The binder covers a mostly helical surface of a Mammaliicoccus protein, the tetratrico peptide repeat group 5 domain-containing protein, where aromatic and aliphatic side chains lie among charged ones. Nothing here is measured in a lab: the structures are predicted, and each effect is judged from the modelled interface.

Target (possibly one domain of the protein): MMTNTIDEVIELRSKKEYIKAKEKMEDILTEDPNNAYYNYQMAWCLDNLGLEHEAINYYHKAINNNLDLIYLKDAYIGLGSTYRSIGKYKEAEHILNEGLTKFDDSPVLKIFLAITHYNMNNNQKSVSLLIDTLLTNVENTEIHEYKTALKFYNENLDKIFN

Starting design, an 88-residue minibinder: SSLERLTKEQRERLAEARAVLERASREFGDLPDEARARAAMAAHRAQSLISVLEQRDLDPEQIRTVILEIAAYAARLEEILEEHEREQ

The two are predicted to dock like this:
Amino acid sequence: MMTNTIDEVIELRSKKEYIKAKEKMEDILTEDPNNAYYNYQMAWCLDNLGLEHEAINYYHKAINNNLDLIYLKDAYIGLGSTYRSIGKYKEAEHILNEGLTKFDDSPVLKIFLAITHYNMNNNQKSVSLLIDTLLTNVENTEIHEYKTALKFYNENLDKIFN
Amino acid sequence: SSLERLTKEQRERLAEARAVLERASREFGDLPDEARARAAMAAHRAQSLISVLEQRDLDPEQIRTVILEIAAYAARLEEILEEHEREQ
């Protein structure tokens, strides 16, 4: 039976052998350093080790080298979440917006972006994005009965009516 | 869809992963907050790749890789559930 090298990395991850998985991934990347999928897998190994700061460049390399669409949305979410976790909120906002240029209907990317706006003290942007996402993606009769009013308030969150 | 082109071994691995996902959906609320967050990410990633298999026509190499990844995420999820179960 043949097991290719990336298969071994994935099996090591499933056994919690993350340091060995990382070392094997380093060997693979020596031979193919710009491979999008391999860089994505390395970012995952580093995330499993709690080395989120080190994972950032590998996420970027994966995205910038045409990572397959089946992984691409998760890579944007992962990178955005990593930036948020280390307090780099402007970088998180940027990468999540970039993700939304490719996945413009993704409620999850919008929610992570809204959380990032909260971290940045952009409360109006945060609430507005969450309400818009809710109205677009949640099927609930009571919510939709108030849709017009909610849209109005969402466009006028800070307005005081005299 | 790619589901019709799975080998017998791949179908078995997928079925095992689906069983773990169903178990997790029943036990998710019993997990501590940190474990619940890790379980949610593993479950989401596995479900996302299963959806890809259901909706897209992948080549055999992509199918092989995706099945391995689904199995790895499911194994991680199962590990989280079993660690919590033993601590009770």
């Amino acid at each position: 039976m043949m097991t290719n090298t990336i298969d071994e990395v994935i099996e090591l991850r499933s056994k919690k052998e993350y340091i060995k998985a990382k070392e094997k991934m380093e060997d693979i990347l020596t031979e193919d350093p710009n491979n999008a999928y391999y860089n994505y897998q390395m970012a995952w190994c580093l995330d499993n080790l709690g080395l989120e700061h080190e994972a950032i460049n590998y996420y970027h390399k994966a995205i910038n080298n045409n990572l397959d669409l089946i992984y691409l949305k998760d890579a944007y979410i992962g990178l955005g979440s990593t930036y948020r976790s280390i307090g780099k909120y402007k970088e998180a906002e940027h990468i999540l917006n970039e993700g939304l240029t490719k996945f413009d209907d993704s409620p999850v990317l919008k929610i992570f972006l809204a959380i990032t706006h909260y971290n940045m003290n952009n409360n109006q942007k945060s609430v507005s994005l969450l309400i818009d996402t809710l109205l677009t993606n949640v099927e609930n009769t009571e919510i939709h009965e108030y849709k017009t009013a909610l849209k109005f308030y969402n466009e006028n969150l800070d307005k005081i009516f005299n | 869809s790619s589901l019709e082109r799975l080998t017998k071994e791949q179908r078995e691995r997928l079925a095992e992963a689906r069983a773990v996902l169903e178990r997790a959906s029943r036990e998710f609320g019993d997990l501590p907050d940190e474990a619940r967050a890790r379980a949610a990410m593993a479950a989401h990633r596995a479900q996302s790749l299963i959806s890809v298999l259901e909706q897209r026509d992948l080549d055999p190499e992509q199918i092989r890789t995706v099945i391995l990844e689904i199995a790895a995420y499911a194994a991680r999820l199962e590990e989280i559930l079993e660690e919590h179960e033993r601590e009770q």

The binder's helix 2 lies against target W44, I70, Y71 and D74. Helix 3 runs past target D7, I10, S14, K16, Y37, Q41, W44 and Y71, and helix 1 adds a salt bridge from binder R13 to target E11. All mutations are in the binder, each variant being built on and compared with the best design so far.

## Variant 1: positions 68, 69 and 79

Changing L to P at position 68, E to D at 69 and E to K at 79 is predicted to be deleterious. In the starting design, L68 packs against target D7 and I10, E69 hydrogen-bonds to target Y37, Q41 and Y71, and E79 rests on target K16. The variant has no reliable docked structure. Proline could disrupt helix 3, aspartate may fall short of its partners, and lysine may repel K16, but these effects cannot be separated.

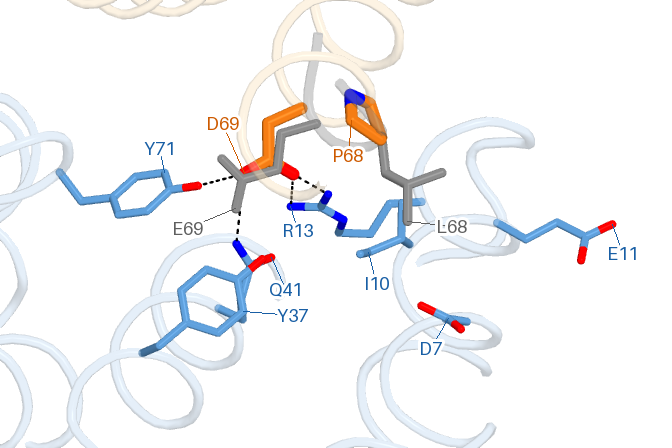
E69D and L68P near target D7, I10, Y37, Q41 and Y71, with old side chains in gray, new ones in orange and target residues in blue. Dashes in these pictures mark polar contacts in a single prediction; only those that persist from model to model count as bonds in the text.

## Variant 2: positions 45, 68 and 79

With R to D at position 45, L to I at 68 and E to R at 79, the binder is predicted to bind worse. R45 lies on target W44 and forms a salt bridge with target D74. No dependable pose emerges for the variant, so its contacts are unknown. Like charges may be responsible, since D45 would face target D74 and R79 would face target K16, though the branched isoleucine could also contribute.

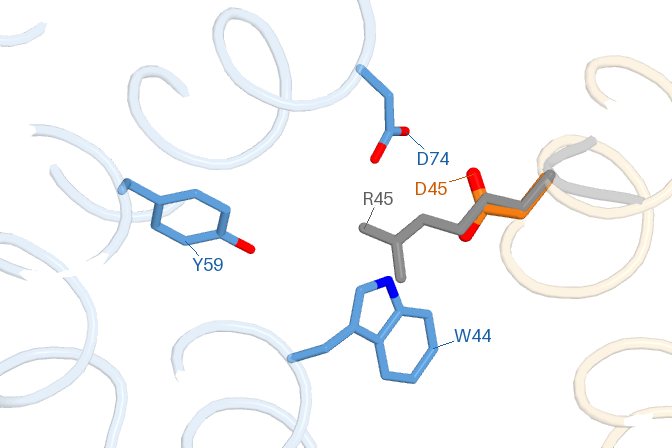
R45D near target W44, Y59 and D74, with the variant laid onto the earlier design's pose.

## Variant 3: position 75

A to L at position 75 reduces predicted binding. The alanine, on helix 3, sits against target S14, and the leucine variant cannot be placed with confidence. The likely inference is that the helix approaches too closely here to fit a larger side chain.

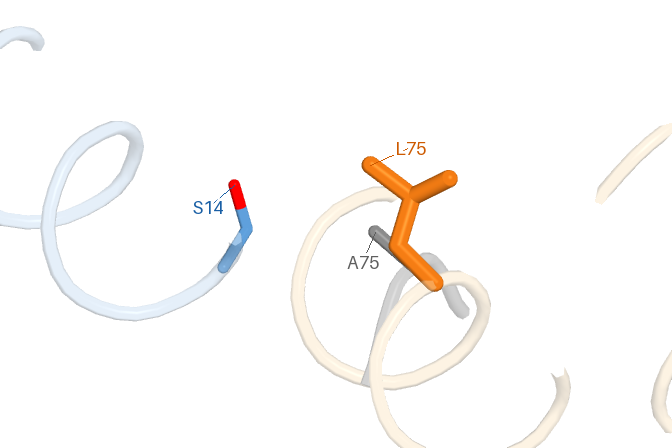
A75L beside target S14.

## Variant 4: position 45

R to S at position 45 is predicted to be deleterious, and the binder's placement again becomes uncertain. Serine is probably too short to cover target W44 as arginine does, and it cannot form the salt bridge to target D74. This result alone does not tell which loss matters. The starting design remains the best so far.

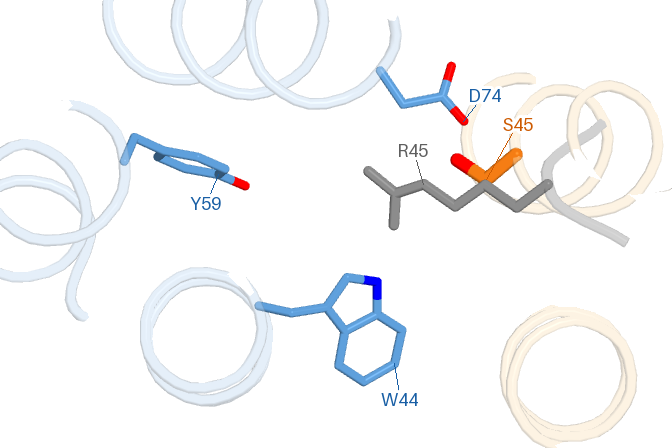
R45S near target W44, Y59 and D74.

## Variant 5: positions 45 and 73

After R to Q at position 45 and Y to H at 73, the modelled interface improves greatly. Q45 gives up the salt bridge but packs against both target W44 and D74, while binder S48 gains a hydrogen bond to D74. H73 stays on W44, without the hydrogen bond the tyrosine makes there.

Position 45 therefore need not be positive, and its reach to W44 may be what serine lacks. The gain belongs to the pair, and both mutations are carried forward.

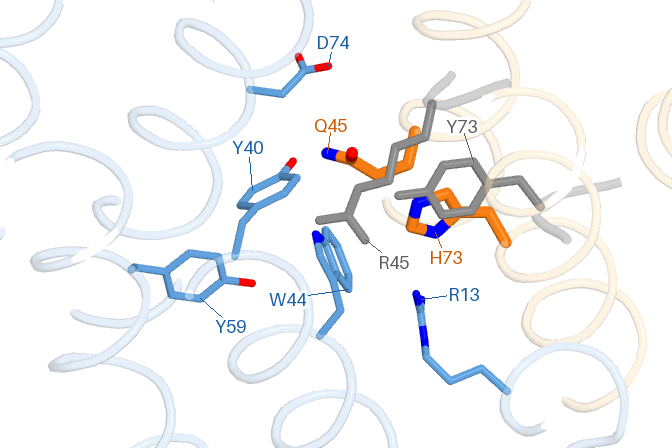
R45Q and Y73H with target R13, Y40, W44, Y59 and D74.

## Variant 6: position 76

The variant with R to Y at position 76 is predicted to bind better. The arginine, on helix 3, only grazes target Y18 and N48, whereas the tyrosine settles against both. A flat, rigid ring plausibly fits this patch better than a flexible charged chain. Y76 joins the best design so far.

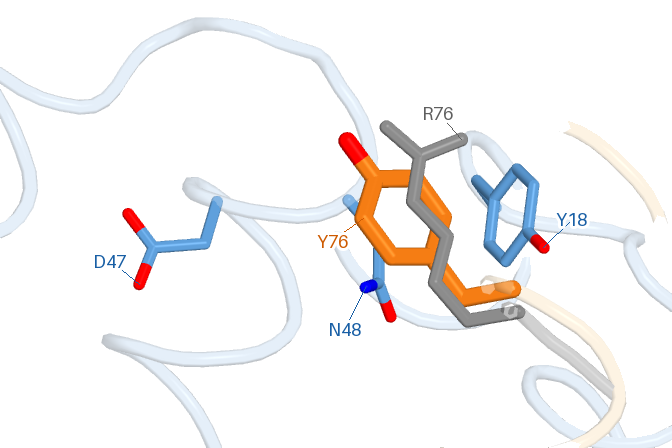
R76Y near target Y18, D47 and N48.

## Variant 7: positions 68 and 72

L to T at position 68, together with A to S at 72, sharply reduces predicted binding. T68 touches target I10 and E11 in place of D7 and I10, and binder T65 loses contact with target Y37. S72 keeps the alanine's packing on target R13 and S14 and adds a hydrogen bond to that arginine. The extra bond does not rescue the pair, perhaps because two polar side chains now occupy close-packed nonpolar positions. Neither mutation is kept.

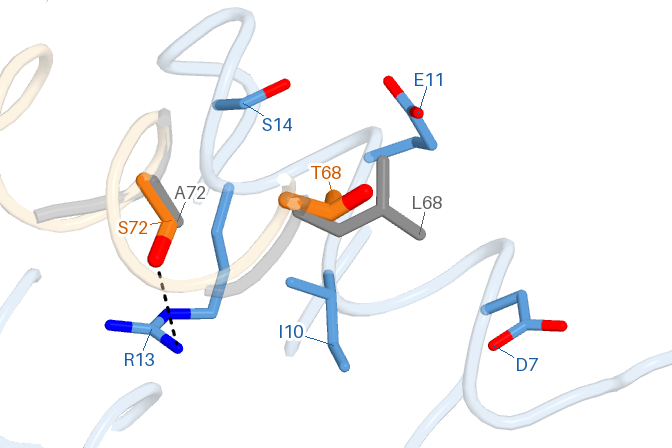
A72S and L68T with target D7, I10, E11, R13 and S14.

## Variant 8: positions 76 and 78

The modelled interface deteriorates severely with Y to E at position 76 and E to R at 78. Beforehand, Y76 lies on target Y18 and N48, and E78 forms a salt bridge with target K16. The variant yields no trustworthy pose. It both removes the ring and puts a positive charge beside K16, and either could account for the result.

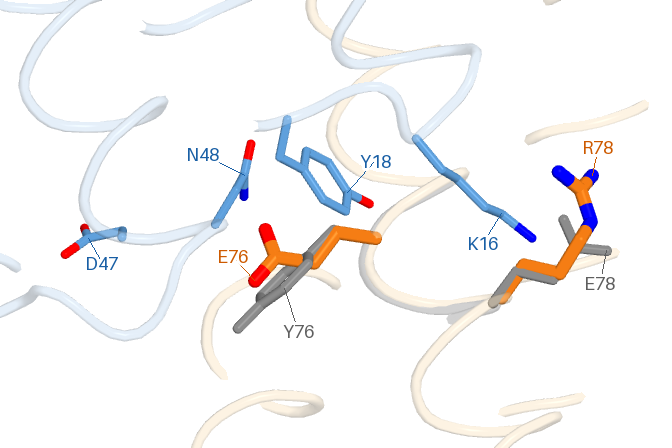
Y76E and E78R near target K16, Y18, D47 and N48, with the variant laid onto the earlier design's pose.

## Variant 9: position 76

Y to H at position 76 leaves predicted binding essentially unchanged. Histidine keeps the contact with target N48 but not the one with target Y18, which suggests that a ring against N48 is the useful feature. With nothing gained, the tyrosine stays.

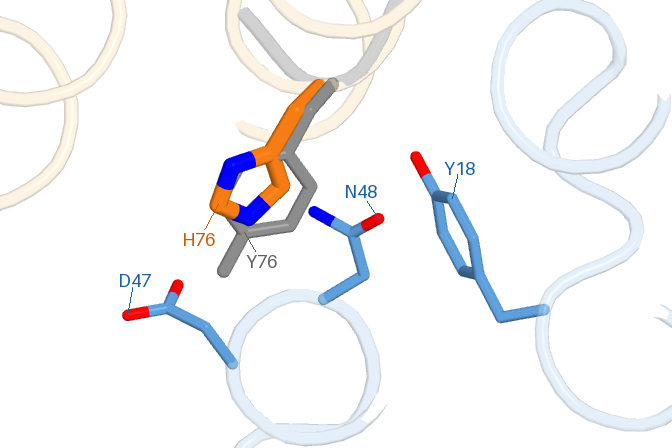
Y76H near target Y18, D47 and N48.

## Variant 10: positions 36, 61 and 62

R to Q at position 36, E to A at 61 and Q to R at 62 are together predicted to be beneficial. Position 36 on helix 2 and position 61 on helix 3 make no lasting target contact before or after. Q62 only brushes target D68, a loop residue, while R62 forms a salt bridge with it. Elsewhere, binder H44 gains packing on target V108, and binder T65 trades contact with target Y37 for a hydrogen bond to target D7.

The new charge pair is the most direct explanation, although no variant tests it alone. All three mutations are carried forward.

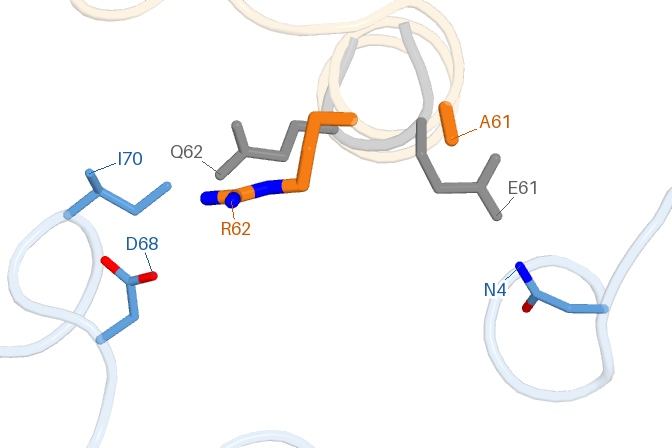
Q62R and E61A near target N4, D68 and I70.

## Variant 11: position 79

With E to I at position 79, the design is predicted to bind much worse. The glutamate rests on target K16, whereas isoleucine finds no stable partner and the binder shifts on the target. An acidic side chain probably helps hold this end of helix 3 near the lysine, which would also fit the earlier variants carrying K79 or R79.

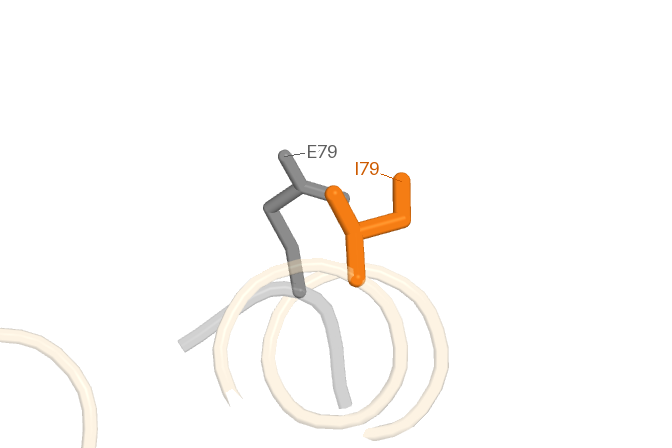
E79I, with the old binder laid onto the new pose and no target residue close enough to be drawn.

## Variant 12: position 73

H to Y at position 73, which restores the starting residue, reduces predicted binding. Both rings pack on target W44, but the surroundings change. Binder M41 leaves target I77 and F112 for S81, binder H44 loses target V108, and binder Y76 now touches W44.

The larger ring seems to disturb how helix 2 sits on its hydrophobic patch. This supports a contribution from H73 in variant 5, without showing what Q45 adds. Histidine is retained.

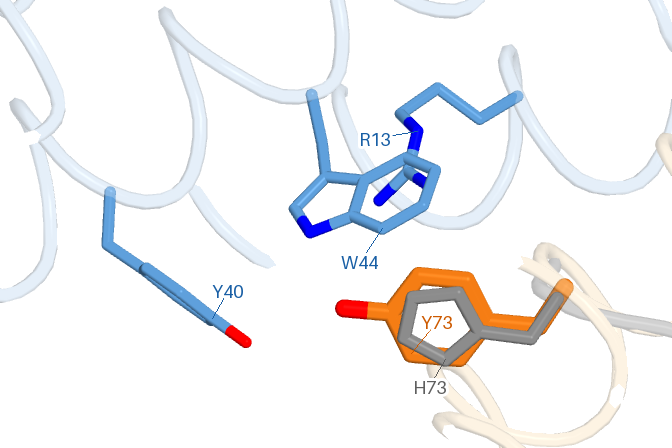
H73Y near target R13, Y40 and W44.

## Variant 13: position 76

Y to R at position 76, another return to the starting residue, is predicted to be strongly deleterious. Tyrosine's packing on target N48 gives way to glancing contacts with N48 and Y18, and the pose moves. Binder D33 gains a salt bridge to target R84 and binder R38 reaches target W44. However, binder M41 loses target F112, H44 loses V108, and S48 loses its hydrogen bond to D74. The ring at 76 appears to help seat the whole binder, so it is kept.

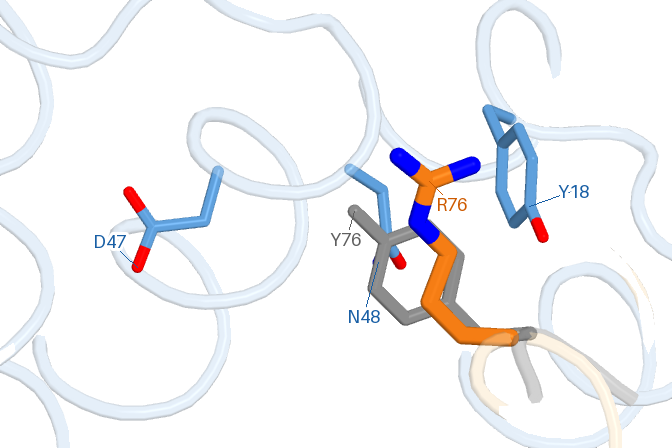
Y76R near target Y18, D47 and N48.

## Variant 14: positions 68, 71 and 82

Under L to V at position 68, A to G at 71 and E to D at 82, the modelled interface deteriorates markedly. V68 keeps target I10 but exchanges D7 for E11. G71, like the alanine, hardly reaches target S14, and D82 lacks the glutamate's salt bridge to target K16.

The binder backbone at 68 and 72 gains hydrogen bonds to S14, while binder R13 loses its hydrogen bond and A72 its packing there. Binder T65 also loses its bond to D7. Shorter side chains and a helix-weakening glycine may all contribute, and none is kept.

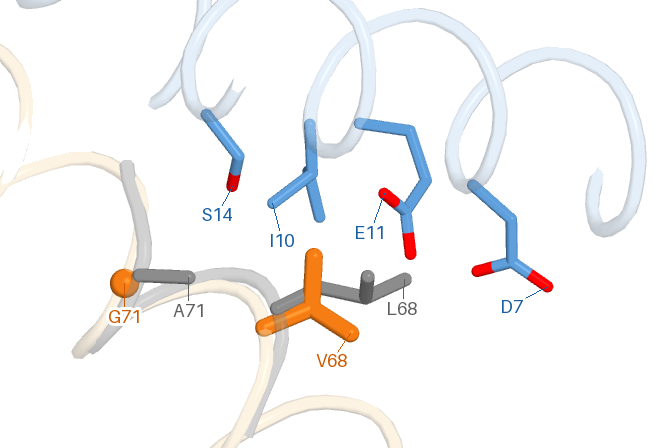
L68V and A71G near target D7, I10, E11 and S14.

## Variant 15: position 64

R to A at position 64 is predicted to be deleterious. The arginine, on helix 3, forms a salt bridge with target D7, while alanine makes no sustained target contact. Losing that charge pair is the simplest explanation.

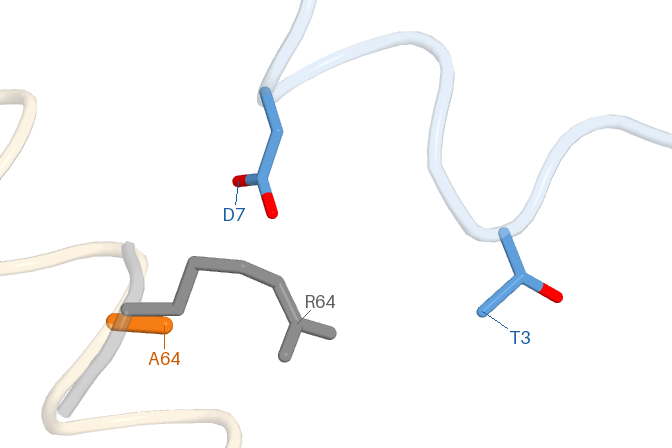
R64A near target T3 and D7.

## What the target wants

The best design overall is variant 10, which is predicted to bind far better than the start. Its modelled interface is confident, and it carries Q36, Q45, A61, R62, H73 and Y76.

Final design: SSLERLTKEQRERLAEARAVLERASREFGDLPDEAQARAAMAAHQAQSLISVLEQRDLDPARIRTVILEIAAHAAYLEEILEEHEREQ

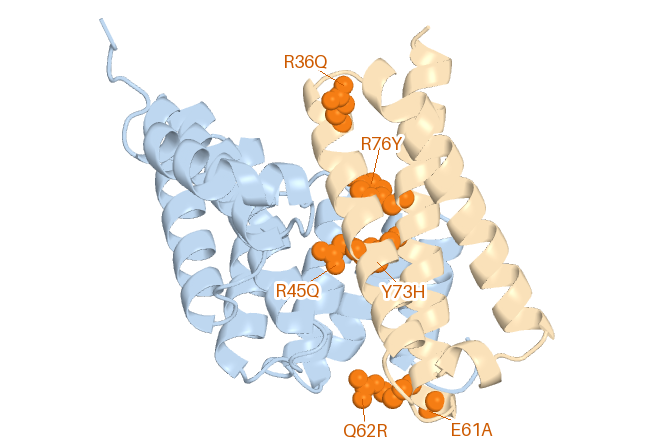
The final complex, with the target in pale blue, the binder in pale orange and side chains that differ from the start as orange spheres.

Around target W44, the predictions favor histidine over tyrosine at binder position 73, alongside glutamine at 45. They also favor a ring, tyrosine or histidine, at 76 against target N48. In the final model, binder M41 and H44 cover target I77, V108 and F112, and H44 and S48 hydrogen-bond to target D74.

Along helix 3, the predictions favor complementary charges: arginine at 64 for target D7, probably arginine at 62 for target D68, and glutamates at 78, 79 and 82 around target K16. Of those glutamates, only E79 is tested alone. Alanine suits the close approach to target S14 at 75. L68 on target I10, A72 on target R13 and S14, and E69 bonded to target Y37, Q41 and Y71 also seem worth keeping, though they are only changed in combination.

The predictions argue against serine at 45, alanine at 64, bulk at 75, arginine at 76 and isoleucine at 79. More tentatively, they disfavor like charges facing target K16 or D74. A new hydrogen bond or salt bridge is not enough to improve predicted binding when the surrounding packing is lost.